# Side-chain substitutions in a minibinder against a DUF5615 domain-containing protein

The target was a DUF5615 domain-containing protein from Rubrobacteraceae.

Target sequence: MRLILDAHVSGPVVGEALKREGHDIFAVDQRPDLEGLSDENLLALAVEEGRVLVTANVRHFLPLLRQMSVRGESHPGCILIPRSVRSEDFGAIINGTLKLLECTSQEDWIDRVAWIPK

Starting binder sequence: DEEELKEQARRLAEDLLEEAEESDDEDEVEYARFVLSIVEHYLDDEERSPQAERMIRTLVSNYYAQ

This is the structural model for those sequences.
């Protein structure tokens, strides 16, 4: 699966673990040239790259996804990290992501929004 | 089948709003509002966009998955 990790999702820990499972990971926190990237531009990058977005910034991304959906615009999918899952709980993020991706294709994720288990 | 999906979508939105109102989690409130907005768009669109229907089927399936 092709994924993009929001800057607050650890590229070195979460990203590398997902790569070891065979996924193609774009980790924003490992890209100094993308420092300060807005949520709108990150979503646009995810759409352009055809990557499932992984983020804990639910309140900012859901309105953007809603606007796309109402306008009939597709997005490549989004995995939401609930507030109850701390950003340093790398195991929960890694294992929850792998479980959500299990037995799915990139096409299955188009317009899909799903939660990491609490 | 289509009428069943509409009924399931309405129930989903109602369930999520009730759960969100009982929760202190603002992210769950925002998710419930997101789902409600999608459902209302689908229910009010008599042309029944294939994209809107796909989104609703995915949301309903994920919510009621066993």
């Amino acid at each position: 699966m092709r994924l993009i990790l929001d800057a607050h999702v650890s590229g070195p820990v979460v990203g590398e673990a997902l790569k070891r499972e065979g996924h193609d990971i774009f980790a924003v926190d490992q890209r100094p040239d993308l420092e300060g990237l807005s949520d709108e531009n990150l979503l646009a990058l995810a759409v352009e790259e055809g990557r499932v977005l992984v983020t804990a910034n639910v309140r900012h991304f859901l309105p953007l996804l809603r606007q796309m959906s109402v306008r009939g615009e597709s997005h490549p999918g989004c995995i939401l990290i609930p507030r109850s899952v701390r950003s340093e709980d790398f195991g929960a993020i890694i294992n929850g992501t792998l479980k959500l991706l299990e037995c799915t294709s990139q096409e299955d994720w188009i317009d899909r929004v799903a939660w990491i288990p609490k | 089948d289509e009428e069943e999906l509409k009924e399931q979508a309405r129930r989903l939105a109602e369930d999520l709003l009730e759960e969100a109102e009982e929760s202190d989690d603002e992210d769950e409130v925002e998710y419930a509002r997101f789902v409600l907005s999608i459902v209302e768009h689908y229910l009010d669109d008599e042309e029944r966009s294939p994209q809107a229907e796909r989104m609703i089927r995915t949301l309903v399936s994920n919510y009621y998955a066993q």

All structures and outcomes described here were computed from models of the binding interface, and none was measured.

## 1. E30L

The first variant carried E30L, replacing a glutamate in the binder's second helix that lay against target R59 and L62. Predicted affinity was essentially unchanged, and the starting design remained the incumbent. The leucine touched target V58 and R59, apparently exchanging one modest set of contacts for another.

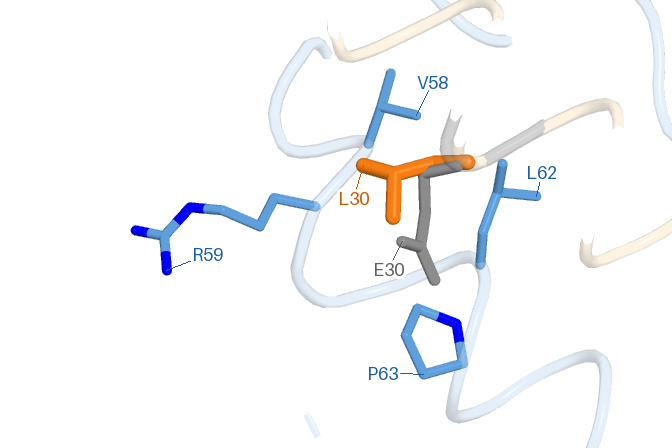
E30L is shown with target V58, R59, L62 and P63, with the old side chain in gray, the new one in orange and target residues in blue. These views use one predicted model apiece and draw its polar contacts as dashes; the text goes by what most predictions agree on, which may be fewer bonds.

## 2. E28A

E28A removed a helix 2 carboxylate that formed a salt bridge with target K118. The variant was level with the incumbent by the score and was not retained. Alanine made no lasting contact, although binder D27 gained packing against target R83. The bridge to the target's terminal lysine probably contributed little.

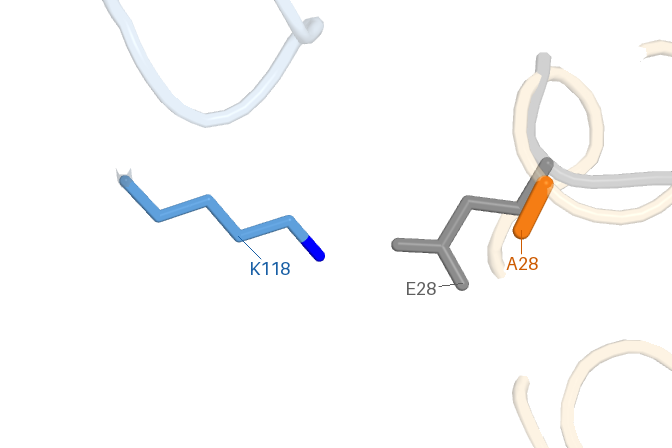
E28A is shown with target K118.

## 3. T58H

In the binder's third helix, T58H replaced a threonine resting against target R112. The substitution was predicted to improve binding, and the variant became the incumbent. Histidine kept the packing and added a hydrogen bond to R112, while binder D27 lost its salt bridge with target R83. A polar side chain with more reach than threonine seemed to suit this site.

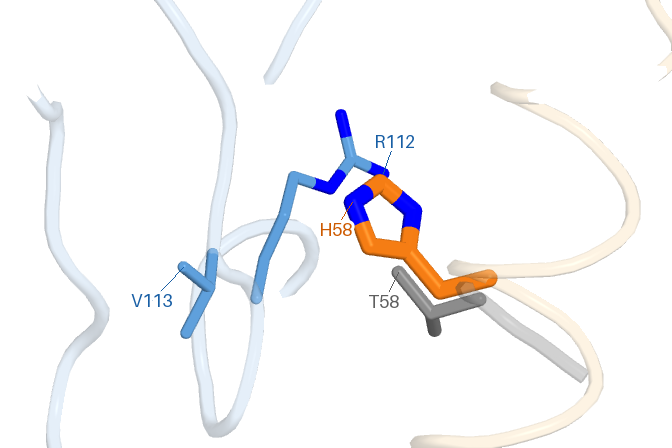
T58H is shown with target R112 and V113.

## 4. D27H

D27H placed an imidazole ring in helix 2, where aspartate touched target V58 and R83. Predicted affinity held steady, so the aspartate stayed. Histidine met the same partners, and binder E30 lost its packing against target R59. The ring evidently fitted without engaging any new surface.

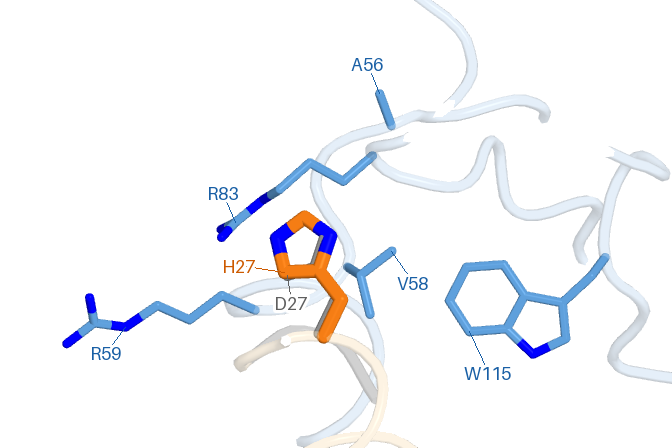
D27H is shown with target V58, R59, R83 and W115.

## 5. E30Y

In the incumbent, binder E30 lay against target R59, L62 and P63 and formed a salt bridge with R66. The substitution E30Y made no appreciable difference to the score and was set aside. Tyrosine retained only R59 and P63, while binder D27 regained its bridge to target R83. Together with the leucine result, this suggested that position 30 did not depend on an acid.

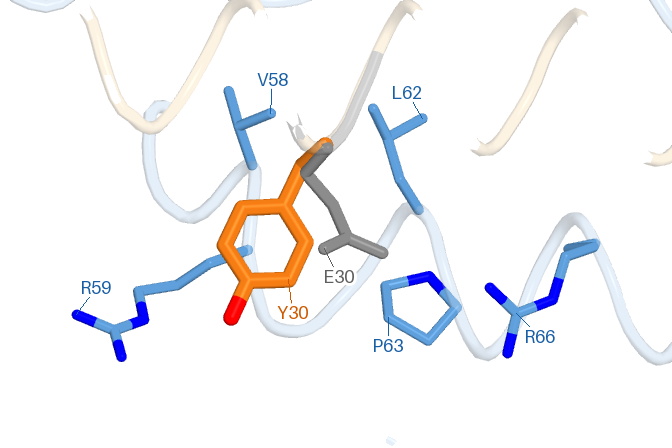
E30Y is shown with target R59, L62, P63 and R66.

## 6. F34Q

F34Q put a polar amide in place of a helix 2 phenylalanine that contacted target L62, L65, R66 and V113. Predicted affinity fell, and the incumbent stood. Glutamine touched L62 and P63 and hydrogen-bonded to R66, but lost L65 and V113, while neighboring contacts rearranged. The hydrogen bond was probably poor compensation for uncovering a largely hydrophobic patch.

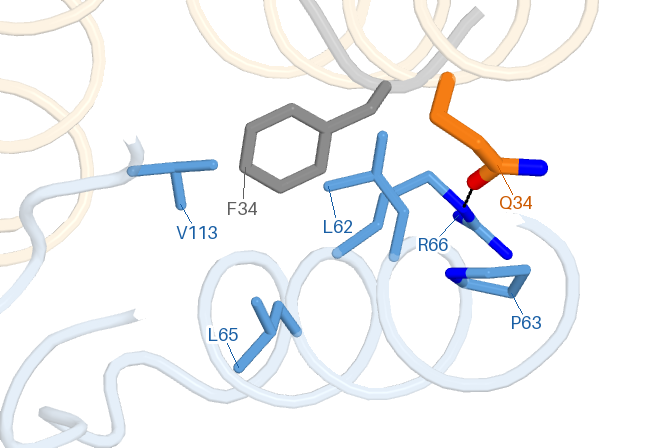
F34Q is shown with target L62, L65, R66 and V113.

## 7. F34V

F34V replaced the same ring, which spanned target L62, L65, R66 and V113, with a small hydrophobic group. This variant was inferior by the score and was discarded. Valine reached only L62 and R66, and new contacts from binder S37 and I38 to target R66 did not make up the difference. Both replacements had lost L65 and V113, implying that the position needed bulk as well as hydrophobicity.

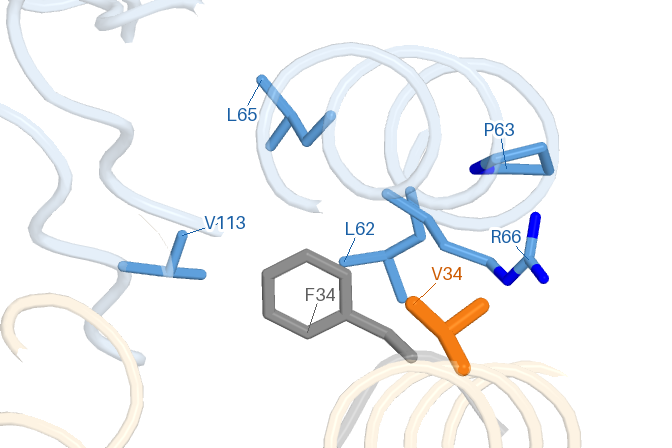
F34V is shown with target L62, L65, R66 and V113.

## 8. Y31V

One helical turn earlier, Y31V substituted a binder tyrosine that packed against target L62 and W115. It was predicted to impair binding severely, and the tyrosine was kept. The variant could not be placed reliably on the target, so no new contacts could be assigned. Valine was probably too short to cover this hydrophobic surface, and its branching near the backbone also suits helices poorly.

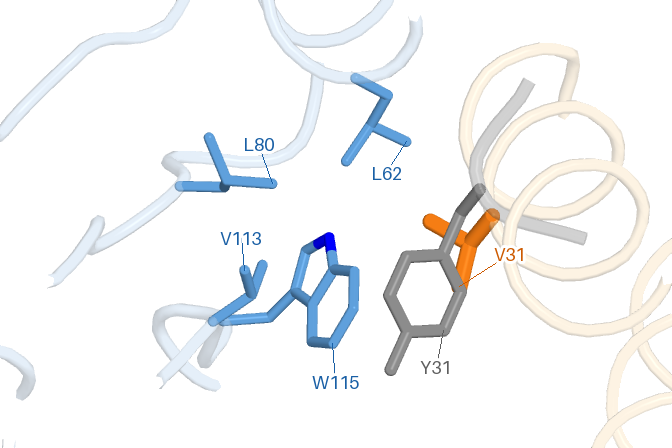
Y31V is shown with target L62, L80, V113 and W115.

## 9. D27N

D27N exchanged the binder aspartate beside target V58 and R83 for an amide of similar size. The score scarcely moved, and the incumbent was unchanged. Asparagine touched only V58. As with histidine, removing the negative charge appeared to bring no benefit by itself.

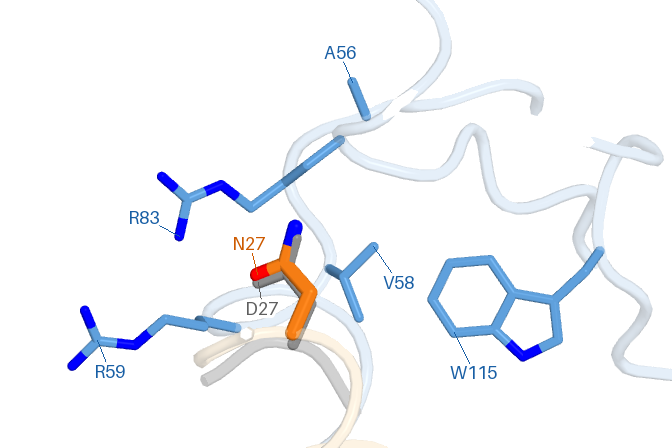
D27N is shown with target V58, R59, R83 and W115.

## 10. N62D

Near the end of binder helix 3, N62D introduced an acid where asparagine only grazed target V113 and A114. Predicted affinity rose sharply, and this variant, which also carried H58, became the incumbent. The aspartate formed a salt bridge with target R112, and binder H58 gained a hydrogen bond to the backbone of target I110. Since the two side chains are almost the same shape, the gain most likely came from placing a negative charge beside the arginine.

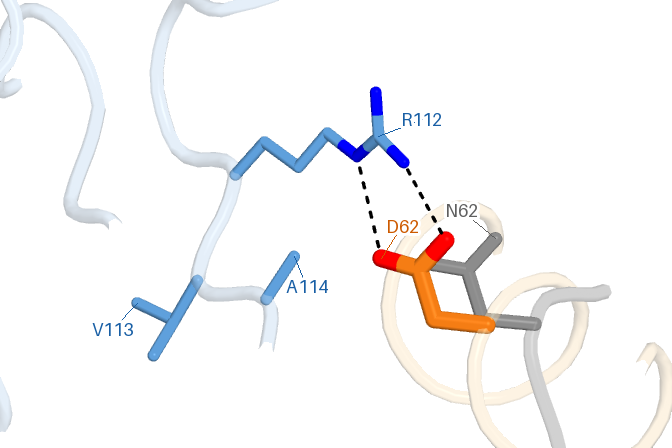
N62D is shown with target R112, V113 and A114.

## 11. D62E

D62E lengthened the binder side chain paired with target R112 by one methylene group. The substitution was predicted to impair binding, so D62 was retained. Glutamate lay against target A114 and no longer made the salt bridge. Charge alone was apparently insufficient, and the shorter acid seemed to hold its carboxylate at the appropriate distance.

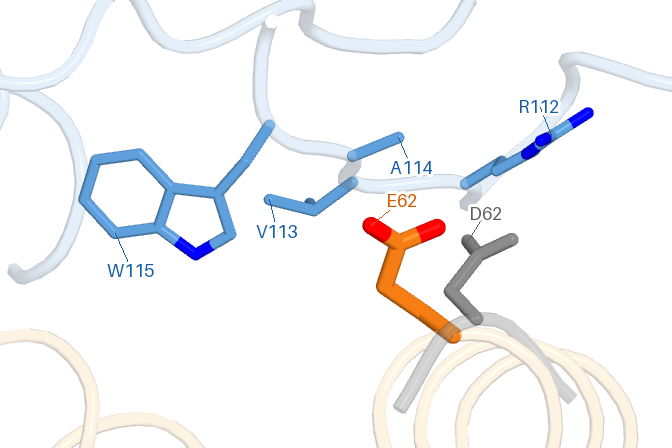
D62E is shown with target R112, A114 and W115.

## 12. M55Y

M55Y replaced a helix 3 methionine that rested against target S69 and D111. The variant was far inferior by the score and was dropped. Tyrosine contacted target V113 instead, and binder Q51 and R54 lost hydrogen bonds to the target's E73 backbone and S74, respectively, although Q51 found other partners. The rigid ring may have been unable to follow the methionine's path, disturbing the fit against the adjacent loop.

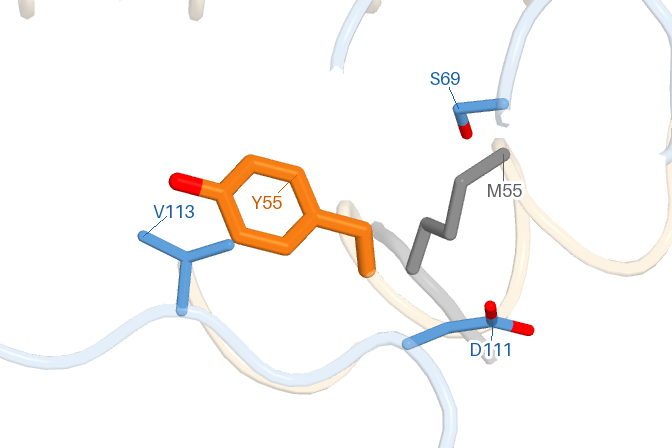
M55Y is shown with target S69, D111 and V113.

## 13. H58N

Binder H58 packed against target R112 and hydrogen-bonded to the backbone of I110. With H58N, predicted affinity stayed about the same, and histidine was carried forward. Asparagine kept the packing but not the hydrogen bond, while binder Q51 gained a hydrogen bond to target D111. With D62 present, the ring thus seemed dispensable, perhaps because neighboring contacts compensated.

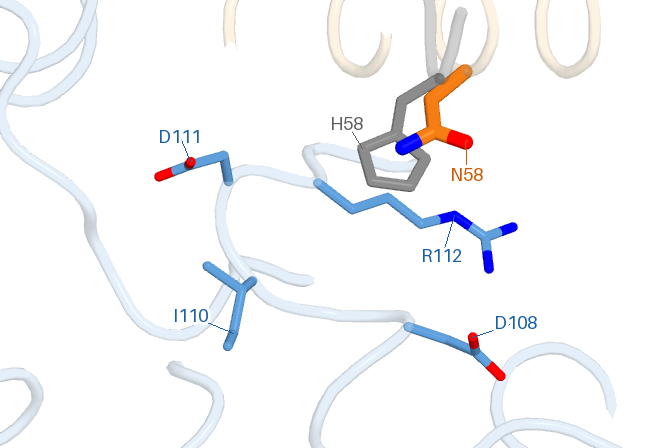
H58N is shown with target D108, I110, D111 and R112.

## 14. S37G

S37G removed the side chain of a helix 2 serine that touched target R66. The variant neither gained nor lost appreciably by the score, and serine remained. Glycine made only slight contact, but binder I38 now packed against the arginine. The serine's contribution was probably small or easily replaced.

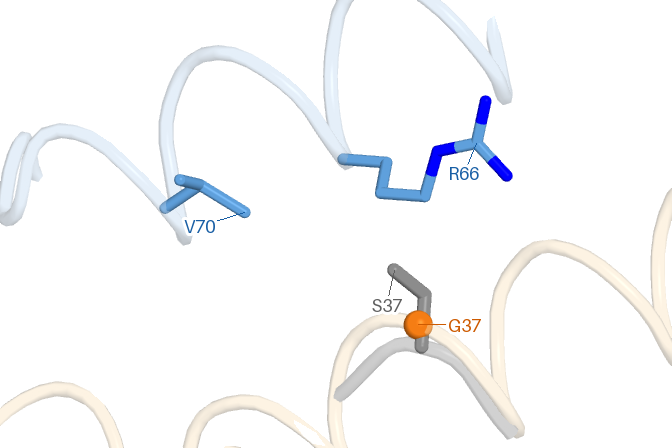
S37G is shown with target R66 and V70.

## 15. D27Q

D27Q introduced a longer amide where the binder aspartate contacted target V58 and R83. This variant was superior by the score and became the incumbent, keeping H58 and D62. Glutamine extended its packing to target P82 and W115 and hydrogen-bonded to the backbone of R83. Elsewhere, binder Q51 engaged target S69, and binder F34 lost target V113. Length and flexibility probably let glutamine reach a site that asparagine and histidine had missed.

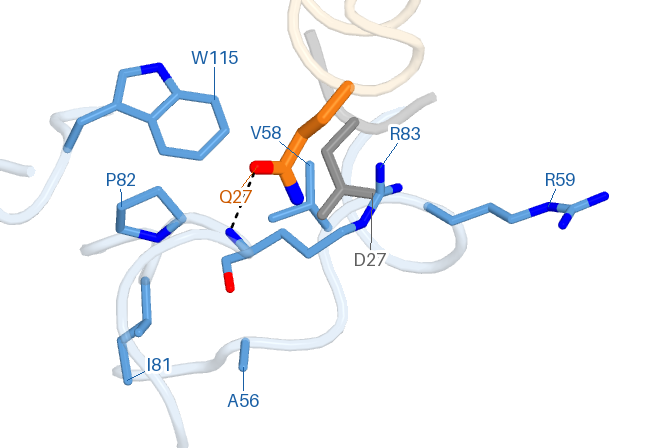
D27Q is shown with target V58, P82, R83 and W115.

## 16. Y31F

Y31F removed the hydroxyl from the binder ring lying against target L62 and W115. Predicted affinity rose, and the variant took over as incumbent. Phenylalanine kept both partners and added target L80. Binder M55 also gained contact with target H75, and binder H58 a hydrogen bond to the backbone of target D108. Taken with the valine result, this suggested a hydrophobic site that needed the ring but accommodated it more readily without a polar tip.

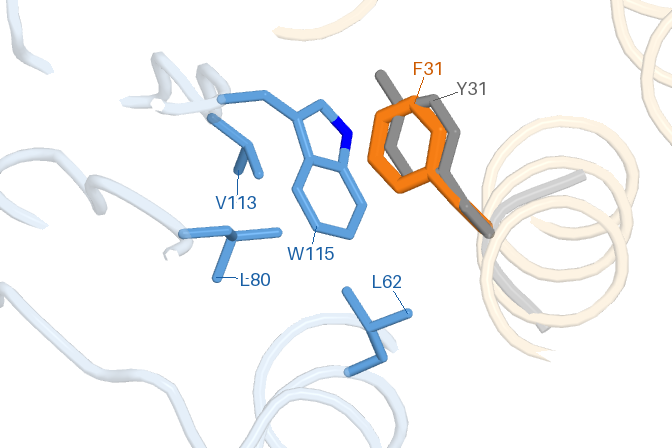
Y31F is shown with target L62, L80, V113 and W115.

## 17. M55I

M55I put a branched hydrophobic residue in place of the binder methionine, which now packed against target H75. The substitution was predicted to impair binding greatly and was not adopted. Isoleucine touched target S69 and D111 instead, and binder S37 and H58 lost hydrogen bonds to target R66 and the D108 backbone, respectively. Methionine had earlier touched S69 and D111 too, so the contacts did not fully explain the size of the loss. Together with tyrosine, isoleucine pointed to a need for a flexible, unbranched chain.

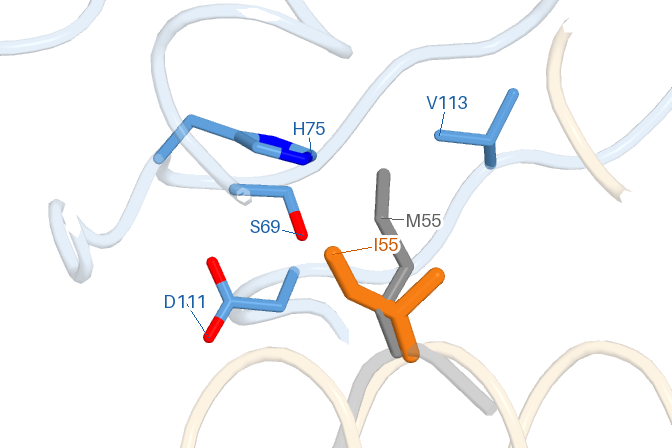
M55I is shown with target S69, H75, D111 and V113.

## 18. Q27D

Q27D restored the original aspartate in place of the binder glutamine that contacted target V58, P82, R83 and W115 and hydrogen-bonded to the R83 backbone. Predicted affinity fell, and glutamine was kept. Aspartate reached only V58, and binder E30 lost a salt bridge with target R59. The reversal supported the inference that glutamine's reach mattered, this time with F31 present.

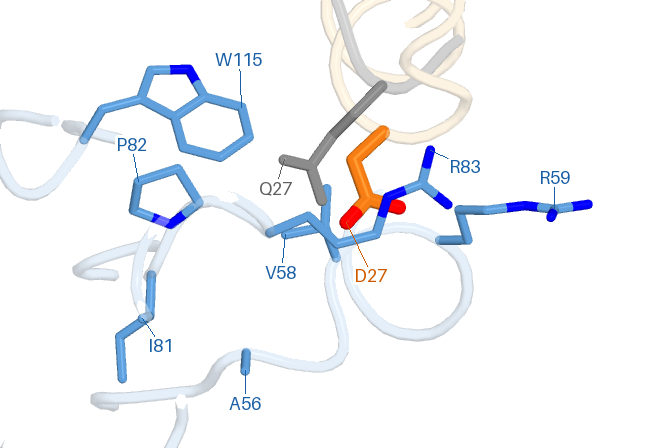
Q27D is shown with target V58, P82, R83 and W115.

## The final design and what the target favors

The best design combined D27Q, Y31F, T58H and N62D. It was far superior to the starting design by the score, and its interface was predicted with confidence.

Final binder sequence: DEEELKEQARRLAEDLLEEAEESDDEQEVEFARFVLSIVEHYLDDEERSPQAERMIRHLVSDYYAQ

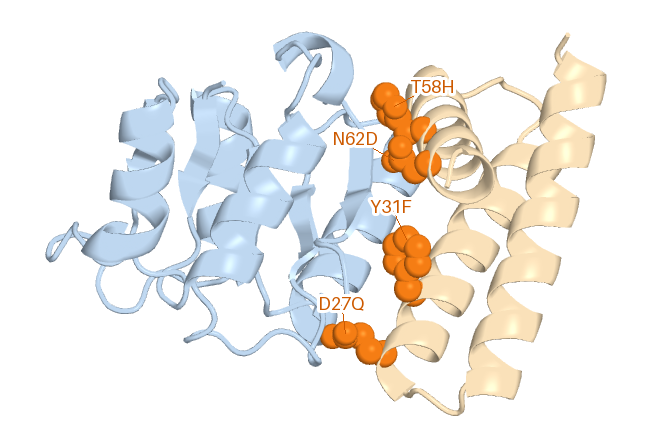
The final complex is shown with the target in pale blue, the binder in pale orange and the side chains that differ from the start as orange spheres.

On binder helix 2, the predictions favored phenylalanine at position 31, against target L62, L80 and W115, and at position 34, against target L62, L65 and R66. At binder position 27 they favored glutamine, long enough to pack against target P82 and W115 and bond to the R83 backbone. Binder positions 28, 30 and 37 tolerated the substitutions tried but gained nothing from them.

On binder helix 3, the predictions favored a short acid at position 62 to pair with target R112, and a flexible methionine at position 55, near target H75. Position 58 suited a polar residue against target R112, with histidine preferred to threonine and asparagine later comparable to histidine. The changes to avoid, by these predictions, were replacing the ring at binder position 31 or 34 with a smaller side chain, placing a rigid or branched residue at 55, shortening glutamine to aspartate at 27, and lengthening or neutralizing the acid at 62.